Supplementary Note: Stepwise mutation of a nanobody against an ArsR family transcriptional regulator

The target was a bacterial ArsR family transcriptional regulator, or possibly one domain of it; many members of this family are DNA-binding repressors. The binder was a nanobody, a single antibody domain that makes most of its contacts through three loops, CDR1 to CDR3. Structures and binding effects alike were calculated, and nothing was tested at the bench. Residues were numbered sequentially along each chain, not by an antibody scheme.

Target sequence: MMDRSQVEKISKALADETRLMIFEAISGKAEMNCGEIVELRGITPATVSHHLKILQEAGLIECHRSGQFVYSSALRNTIKEYTRALSRMARGGKSSSSRRVSMRGH

Starting binder sequence: EVQLVESGGGLVQPGGSLRLSCVGSGRGLDELSFGWYRQAPGQEPEFLARINPVSVANYADSVKGRFTISRDLAKSTVYLQMDYLKPEDTAVYYCNADHIFDGINAWGQGTQVTVSS

Backbone model:
């Protein structure tokens, strides 16, 4: 179960428009190499590497070398657990408990 | 730099269990993904399991349901719990930590697991 510290780490990694676009592009394929990301986003290789490092350190992607190229792929279990945790927080910890609006200030 | 030391291998009967440990040292361990691989003689290394910096695990199909990777961040240790062992699981098991952008690719010395048939 993902704790608040892990949720915060992932949230910080996604808090950048360029990084969101990169993560979305990677997620739309089985994997992407760095050159494909450079071409798709029109940004420098150094900027792409910076964003990929942040995404990898948050566990949102994994990277591997195949031949001369570095490939990135989305770690779908990470985003699945992250979204589940956010949904739980938004519902007050239980999906059915939101029916009652009283009983707060004890 | 990152250094890794495995332990916990040995001889076990089919159906038995072992728990491997991988103790890491160095800087930035909490930002790394850790993996377990195995290699039988004459074969390429086989990926088994990986745990990412937010403690989410992925498994190879060949071991899913039998092996469990976990980590203890306070002890800088990654574990591989291996249950229902088969003779086919006989191999040298390696712990790996990598971060391709920082040029980190650390491997332990390996620990032998032998499942007698």
């Amino acid at each position: 179960m993902m704790d608040r510290s892990q949720v915060e780490k992932i949230s910080k990694a996604l808090a950048d428009e360029t990084r969101l676009m990169i993560f979305e592009a990677i997620s739309g394929k089985a994997e992407m190499n760095c050159g494909e990301i450079v071409e798709l986003r029109g940004i420098t290789p150094a900027t792409v590497s910076h964003h990929l490092k942040i995404l990898q350190e948050a566990g949102l992607i994994e990277c591997h070398r195949s031949g001369q190229f570095v490939y990135s792929s989305a770690l779908r279990n990470t985003i699945k657990e992250y979204t589940r945790a956010l949904s739980r927080m938004a519902r007050g910890g239980k999906s059915s408990s939101s029916r009652r609006v009283s009983m707060r200030g004890h | 730099e990152v250094q890794l030391v495995e332990s916990g291998g040995g001889l076990v009967q089919p159906g038995g269990s072992l728990r491997l440990s991988c103790v890491g040292s160095g800087r930035g361990l909490d930002e790394l993904s850790f993996g377990w691989y195995r290699q039988a003689p004459g074969q390429e290394p086989e990926f088994l399991a990986r745990i990412n910096p937010v403690s989410v695990a992925n498994y190879a199909d060949s071991v899913k349901g039998r092996f469990t990777i976990s980590r203890d961040l306070a002890k800088s240790t990654v574990y591989l719990q291996m249950d229902y062992l088969k003779p086919e699981d006989t191999a040298v098991y390696y712990c790996n930590a990598d971060h391709i952008f920082d040029g980190i690719n650390a491997w332990g010395q390996g620990t032998q697991v032998t499942v007698s048939s």

In the modelled complex, the starting design lay across helical and strand surfaces of the target. In CDR1, binder Glu31 formed a salt bridge with target Lys9, although target Glu57, of like charge, was close by. In CDR2, Arg50 formed a salt bridge with target Glu62, Asn52 hydrogen-bonded to Thr78 and to the backbone of Gly59, and Val54 packed against Gln6, Ile10 and Ala58 while its backbone hydrogen-bonded to Gln6. Pro53 and Val56 added contacts with Glu57 and with Asn77 and Thr78, respectively. In CDR3, Ile100 lay against His64, Arg65 and Val70, and Phe101 against Ser49, Leu52, Lys53, Gln56 and Cys63. Asp102 paired with Lys53, and His99 contacted Lys53 and Glu57. This design was the first incumbent, and each mutant below was compared with the incumbent of its moment.

Adding V54G + S55I to the binder was predicted to make binding weaker, and the incumbent was retained. Val54 had packed on target Gln6, Ile10 and Ala58, whereas Ser55 had made only marginal contact with Gln6. The mutant's own placement was too uncertain to read new contacts from. Glycine has no side chain with which to cover Ile10 and Ala58, which may have contributed, but the two mutations were not separated.

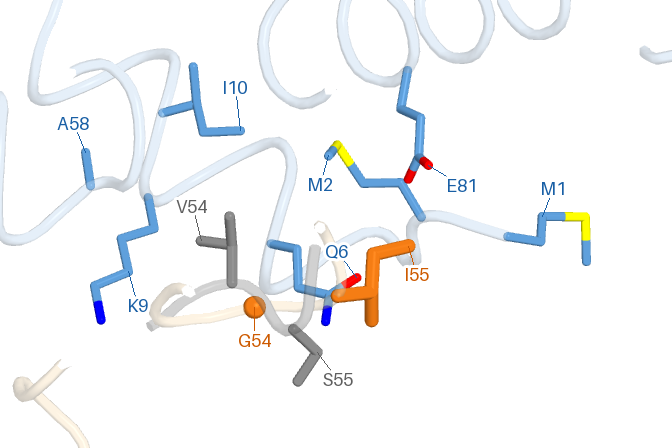
Close-up of V54G + S55I laid onto the earlier design's pose, with the old side chains in gray, the new ones in orange and target residues including Gln6, Ile10 and Ala58 in blue. The close-ups each come from a single predicted structure, whose polar contacts are dashed; the discussion ignores those that don't recur across predictions.

Engineered into the incumbent, the R50V + F101L pair was predicted to loosen binding to the target, so neither mutation was kept. Arg50 had formed the salt bridge with target Glu62, and Phe101 had packed among Ser49, Leu52, Lys53, Gln56 and Cys63. No reliable contacts could be assigned to the replacements. Leucine lacks the aromatic ring of phenylalanine, a possible reason for the loss, though the share due to R50V remained unknown.

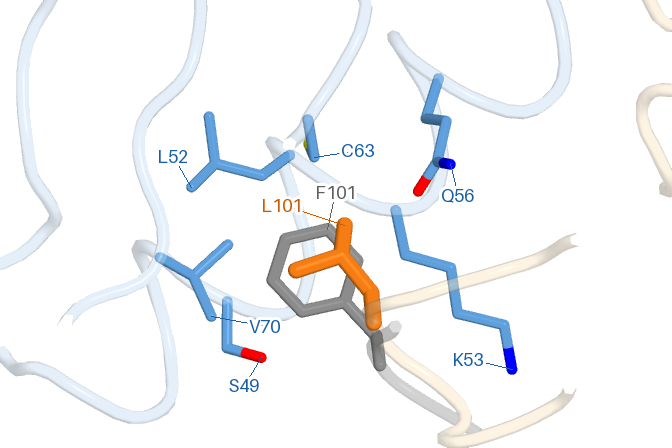
Close-up of F101L, with target residues including Ser49, Leu52, Lys53, Gln56 and Cys63.

With regard to the target, the V54Y + F101T mutant was predicted to be a far worse binder than the incumbent, which therefore stood. The mutations affected two separate hydrophobic contacts: Val54 against target Gln6, Ile10 and Ala58, and Phe101 against the surface around Leu52 and Cys63. The model did not settle on a dependable interface for the mutant. Threonine is smaller and more polar than phenylalanine, which may have cost contact at position 101; the effect of the bulkier Tyr54 could not be told apart.

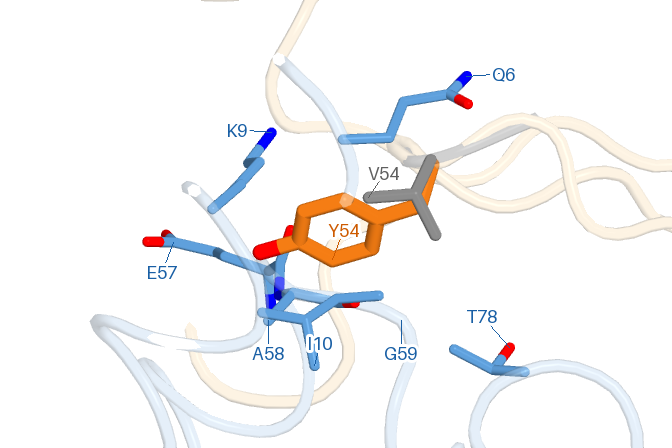
Close-up of V54Y laid onto the earlier design's pose, with target residues including Gln6, Ile10, Glu57 and Ala58.

Under V54P + D102I, binding to the target was predicted to be far worse, and the incumbent did not change. Val54 had contributed both its side-chain packing and a backbone hydrogen bond to target Gln6, while Asp102 had paired with Lys53 despite the nearby Glu57. Where the new residues would sit was unclear. Isoleucine carries no charge to pair with Lys53, which may explain part of the loss, but proline at position 54 was an equally open suspect.

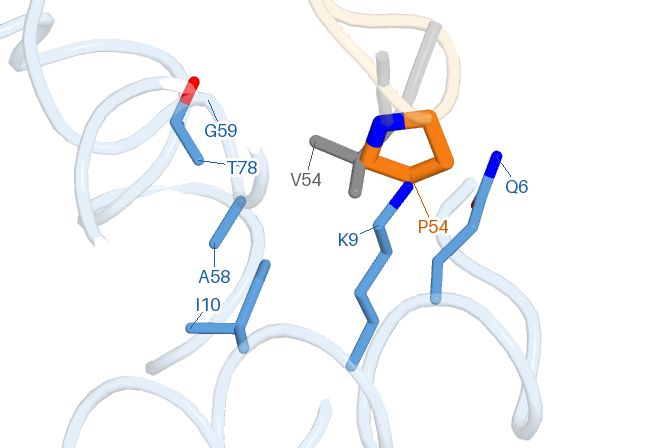
Close-up of V54P laid onto the earlier design's pose, with target residues including Gln6, Ile10, Ala58 and Gly59.

Carrying I100V + F101W, the binder was predicted to attach to the target more firmly, and both mutations were carried forward in a new incumbent. Val100 still packed on target Arg65 and Val70, exchanging His64 for Cys63. Trp101 kept the contacts with Ser49, Leu52, Lys53 and Cys63, added Cys34 and Val70, and hydrogen-bonded to Gln56. The larger aromatic surface of tryptophan probably helped, although the contribution of I100V was not isolated.

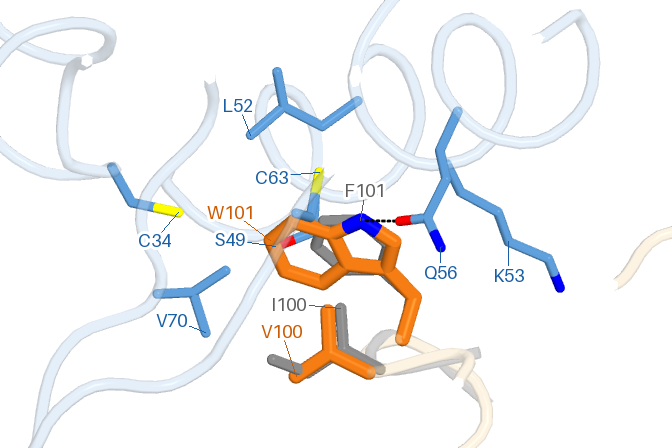
Close-up of I100V + F101W, with target residues including Cys34, Ser49, Leu52, Gln56, Cys63 and Val70.

For V100E + W101L, the modelled verdict was that the mutations made the nanobody bind the target far worse, and the incumbent was left as it was. Val100 had rested on target Cys63, Arg65 and Val70, and Trp101 had covered the neighboring surface and hydrogen-bonded to Gln56. The mutant's contacts could not be assigned with any confidence. Placing a charged glutamate where valine had met Cys63 and Val70 was probably unfavorable, but the simultaneous loss of the tryptophan ring prevented a clean assignment.

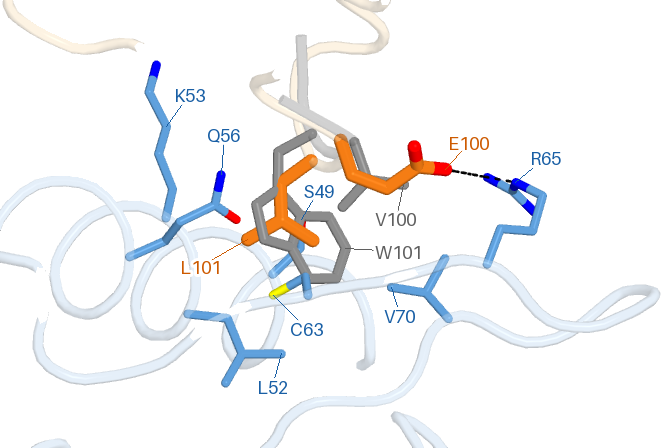
Close-up of V100E + W101L, with target residues including Leu52, Gln56, Cys63, Arg65 and Val70.

Adding D30A + D102N to the binder was predicted to make binding far weaker, so the incumbent remained. Asp30 had only grazed target Lys9, whereas Asp102 had formed a salt bridge with Lys53. The new arrangement was not resolved well enough to interpret. Asparagine is similar in size to aspartate but uncharged, so losing the attraction to Lys53 may have mattered; D30A could not be excluded as a cause.

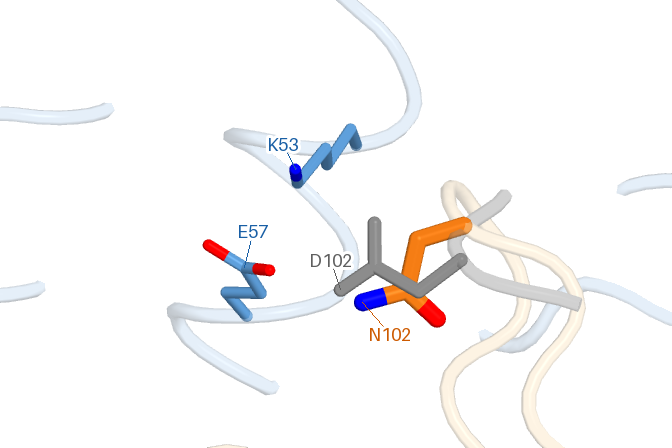
Close-up of D102N laid onto the earlier design's pose, with target residues Lys53 and Glu57.

Engineered into the incumbent, the single N52L mutation was predicted to loosen binding to the target by a large margin, and it was not adopted. The Asn52 side chain had hydrogen-bonded to target Thr78 and to the backbone of Gly59, and had also packed on Gly59. No trustworthy position emerged for Leu52. A leucine side chain cannot form hydrogen bonds, which plausibly accounted for the drop, and here no second mutation confused the comparison.

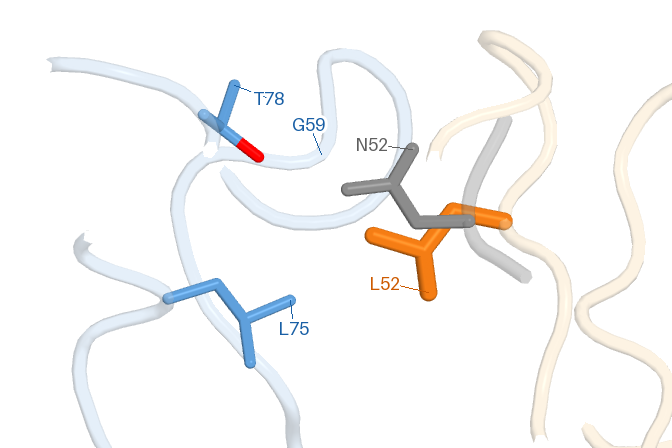
Close-up of N52L, with target residues Gly59, Leu75 and Thr78.

With regard to the target, the D30Y + V54F mutant was predicted to be a far worse binder than the incumbent, and both original residues were kept. Asp30 had been at the edge of the interface near target Lys9, while Val54 had packed closely on Gln6, Ile10 and Ala58. The predicted placement was again too doubtful to show what replaced those contacts. Phenylalanine may simply have been too large for the space valine filled, although D30Y brought in a second bulky ring.

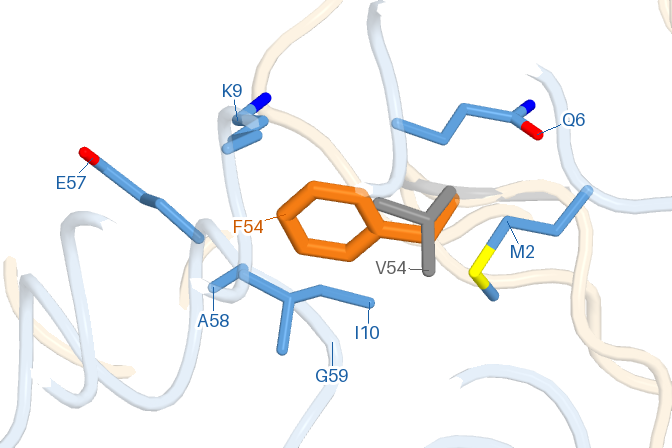
Close-up of V54F laid onto the earlier design's pose, with target residues including Gln6, Ile10, Glu57 and Ala58.

Under E31D, binding to the target was predicted to be better, and Asp31 joined Val100 and Trp101 in the incumbent. The contacts were the same in kind before and after: a salt bridge with target Lys9, packing on Glu57, and the unfavorable closeness of that like-charged residue. Aspartate is one carbon shorter than glutamate, but the listed contacts did not show why this helped. Because the mutation was made alone, the predicted gain belonged to it.

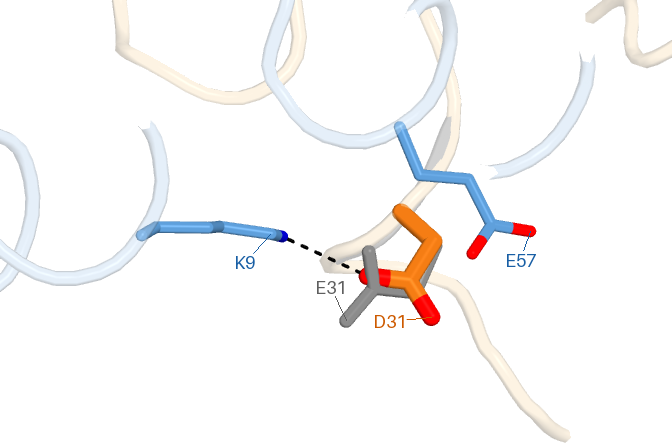
Close-up of E31D, with target residues Lys9 and Glu57.

Carrying V54T + V56F, the binder was predicted to attach to the target far less firmly, and the incumbent was unchanged. Val54 had covered target Gln6, Ile10 and Ala58, and Val56 had packed on Asn77 and Thr78. Neither new side chain could be placed convincingly. Threonine is close to valine in size but more polar, a poorer match for Ile10 and Ala58; the larger Phe56 may have been just as responsible.

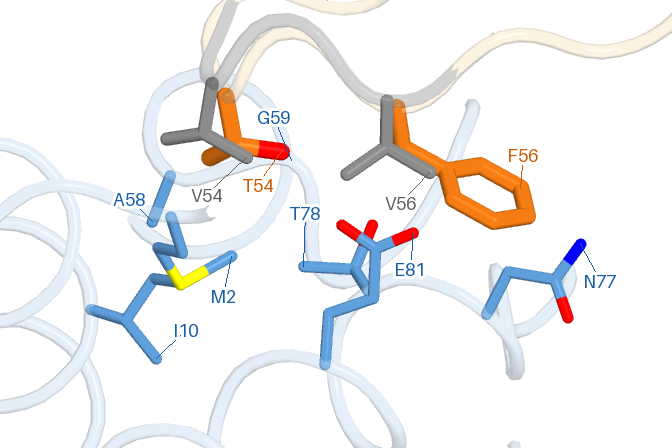
Close-up of V54T + V56F laid onto the earlier design's pose, with target residues including Ile10, Ala58, Asn77 and Thr78.

For D31N + A57L, the modelled verdict was that the mutations made the nanobody bind the target worse, so the incumbent persisted. Asn31 kept its packing on target Glu57 but held Lys9 by a hydrogen bond instead of a salt bridge. Ala57 had lightly touched Asn77, and Leu57 found no lasting partner. Elsewhere, the Arg50 salt bridge with Glu62 and the Asn52 packing on Gly59 disappeared. Losing the negative charge opposite Lys9 was a plausible factor, not a proven one.

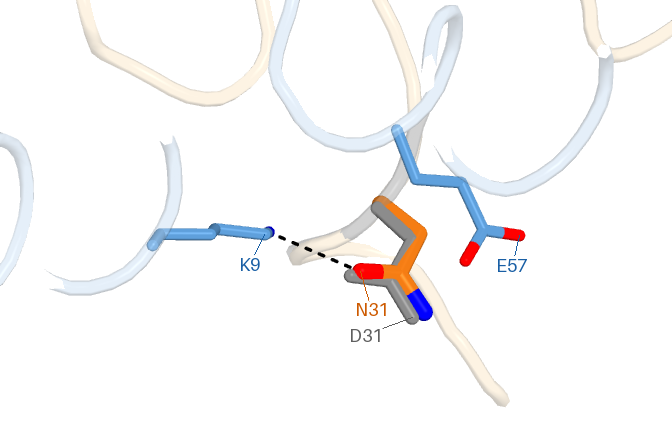
Close-up of D31N, with target residues Lys9 and Glu57.

Adding R50L + D98N to the binder was predicted to make binding tighter, and both mutations entered the incumbent. Leu50 gave up the salt bridge with target Glu62 but still packed on that residue. Asp98 had scarcely met Gln56 and Cys63, whereas Asn98 hydrogen-bonded to Glu62 and to the backbone of Cys63. Binder Ser33 also gained a hydrogen bond to Glu62, Asn52 reached Leu75, and Val56 reached Glu81. Uncharged asparagine probably suited the neighborhood of negative Glu62 better than aspartate had, but the pair was never split.

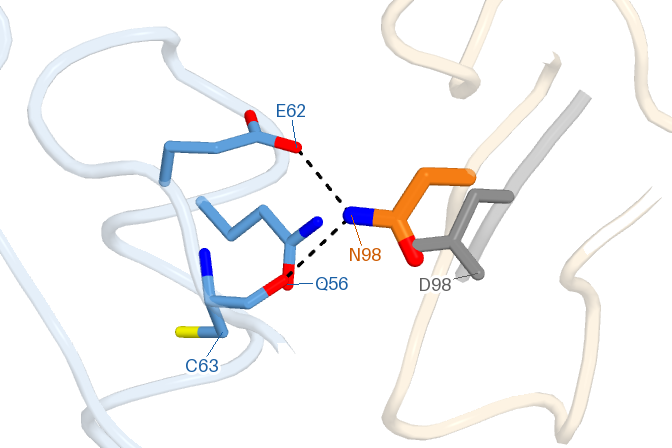
Close-up of D98N, with target residues Gln56, Glu62 and Cys63.

Engineered into the incumbent, the N52T + W101N pair was predicted to loosen binding to the target greatly, and it was discarded. Thr52 kept packing on target Gly59 but lost Leu75 and both hydrogen bonds. Asn101 gained hydrogen bonds to the side chain and backbone of Ser49, yet of the tryptophan's packing it retained only Lys53. Binder Asn58 also lost its hydrogen bond to Asn77. Small, polar asparagine probably could not replace the broad aromatic surface, though N52T shared in the result.

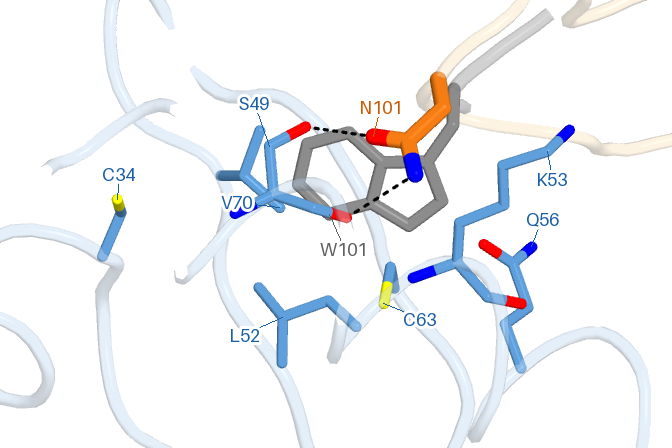
Close-up of W101N, with target residues including Ser49, Leu52, Lys53, Gln56, Cys63 and Val70.

With regard to the target, the S55R + D102G mutant was predicted to be a worse binder than the incumbent, which held its place. Arg55 formed a new salt bridge with target Asp3 and packed on Gln6, and His99 gained a hydrogen bond to Gln56. Against this, Gly102 had no steady contact in place of the Asp102 salt bridge with Lys53, Val54 no longer packed on Gln6, and Trp101 lost its hydrogen bond to Gln56. The new charge pair apparently did not repay these losses.

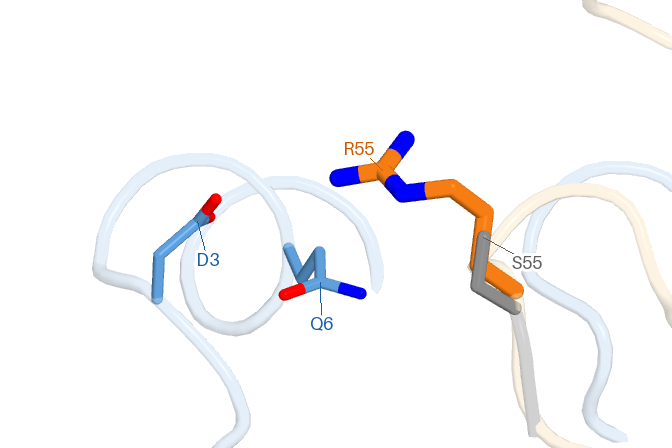
Close-up of S55R, with target residues Asp3 and Gln6.

Under V54Y + D102E, binding to the target was predicted to be far worse, and the incumbent was not replaced. Val54 had packed on target Gln6, Ile10 and Ala58, and Asp102 had paired with Lys53 near Glu57. The mutant's interface was not defined well enough to say what became of either contact. Glutamate preserved the negative charge, so charge loss could not explain this result; the much larger Tyr54 may have fitted poorly.

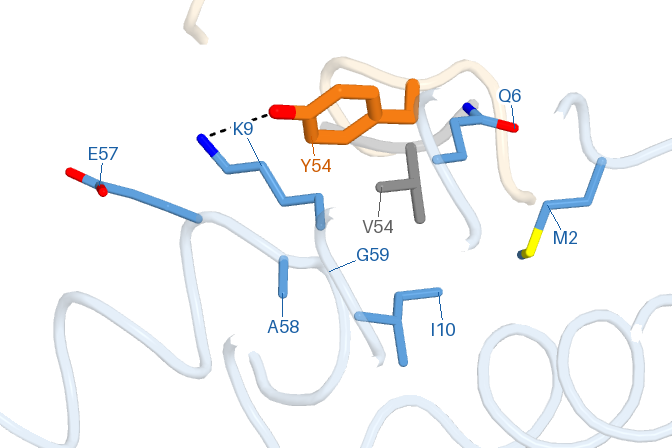
Close-up of V54Y, with target residues including Gln6, Ile10, Glu57, Ala58 and Gly59.

The best design overall was therefore the incumbent that combined E31D, R50L, D98N, I100V and F101W. It was predicted to bind far better than the starting design, with moderate confidence in its modelled interface.

Final binder sequence: EVQLVESGGGLVQPGGSLRLSCVGSGRGLDDLSFGWYRQAPGQEPEFLALINPVSVANYADSVKGRFTISRDLAKSTVYLQMDYLKPEDTAVYYCNANHVWDGINAWGQGTQVTVSS

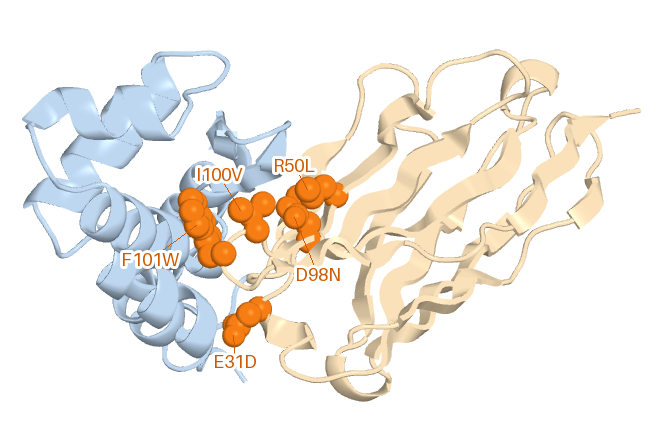
The whole final complex, with the target in pale blue, the binder in pale orange and the side chains that differ from the start as orange spheres.

Taken together, the predictions favored a large aromatic residue at binder position 101, facing target Ser49, Leu52, Lys53, Cys63 and Val70. Tryptophan arrived with I100V in a better design, while leucine, threonine and asparagine appeared only in losing pairs. Beside it, position 100 suited a compact hydrophobic residue, and glutamate there was best avoided. Position 52 called for asparagine, whose hydrogen bonds reached Gly59 and Thr78; leucine alone was predicted to be very costly. Position 31 favored aspartate over glutamate opposite Lys9, on the evidence of a single mutation.

Other lessons were less certain. Valine at position 54 seemed to suit the patch formed by Gln6, Ile10 and Ala58, since glycine, proline, threonine, phenylalanine and tyrosine all lost, but always with a partner mutation. Aspartate at position 102 was likewise the safest choice opposite Lys53, with every replacement tested in a losing pair. Near Glu62, leucine at position 50 and asparagine at position 98 succeeded together, so neither could be credited alone, and valine at position 50 had lost alongside F101L. The predictions thus favored keeping these contacts intact and avoiding bulk at position 54, polar or small residues at position 101, and new peripheral charges bought at the expense of the central contacts.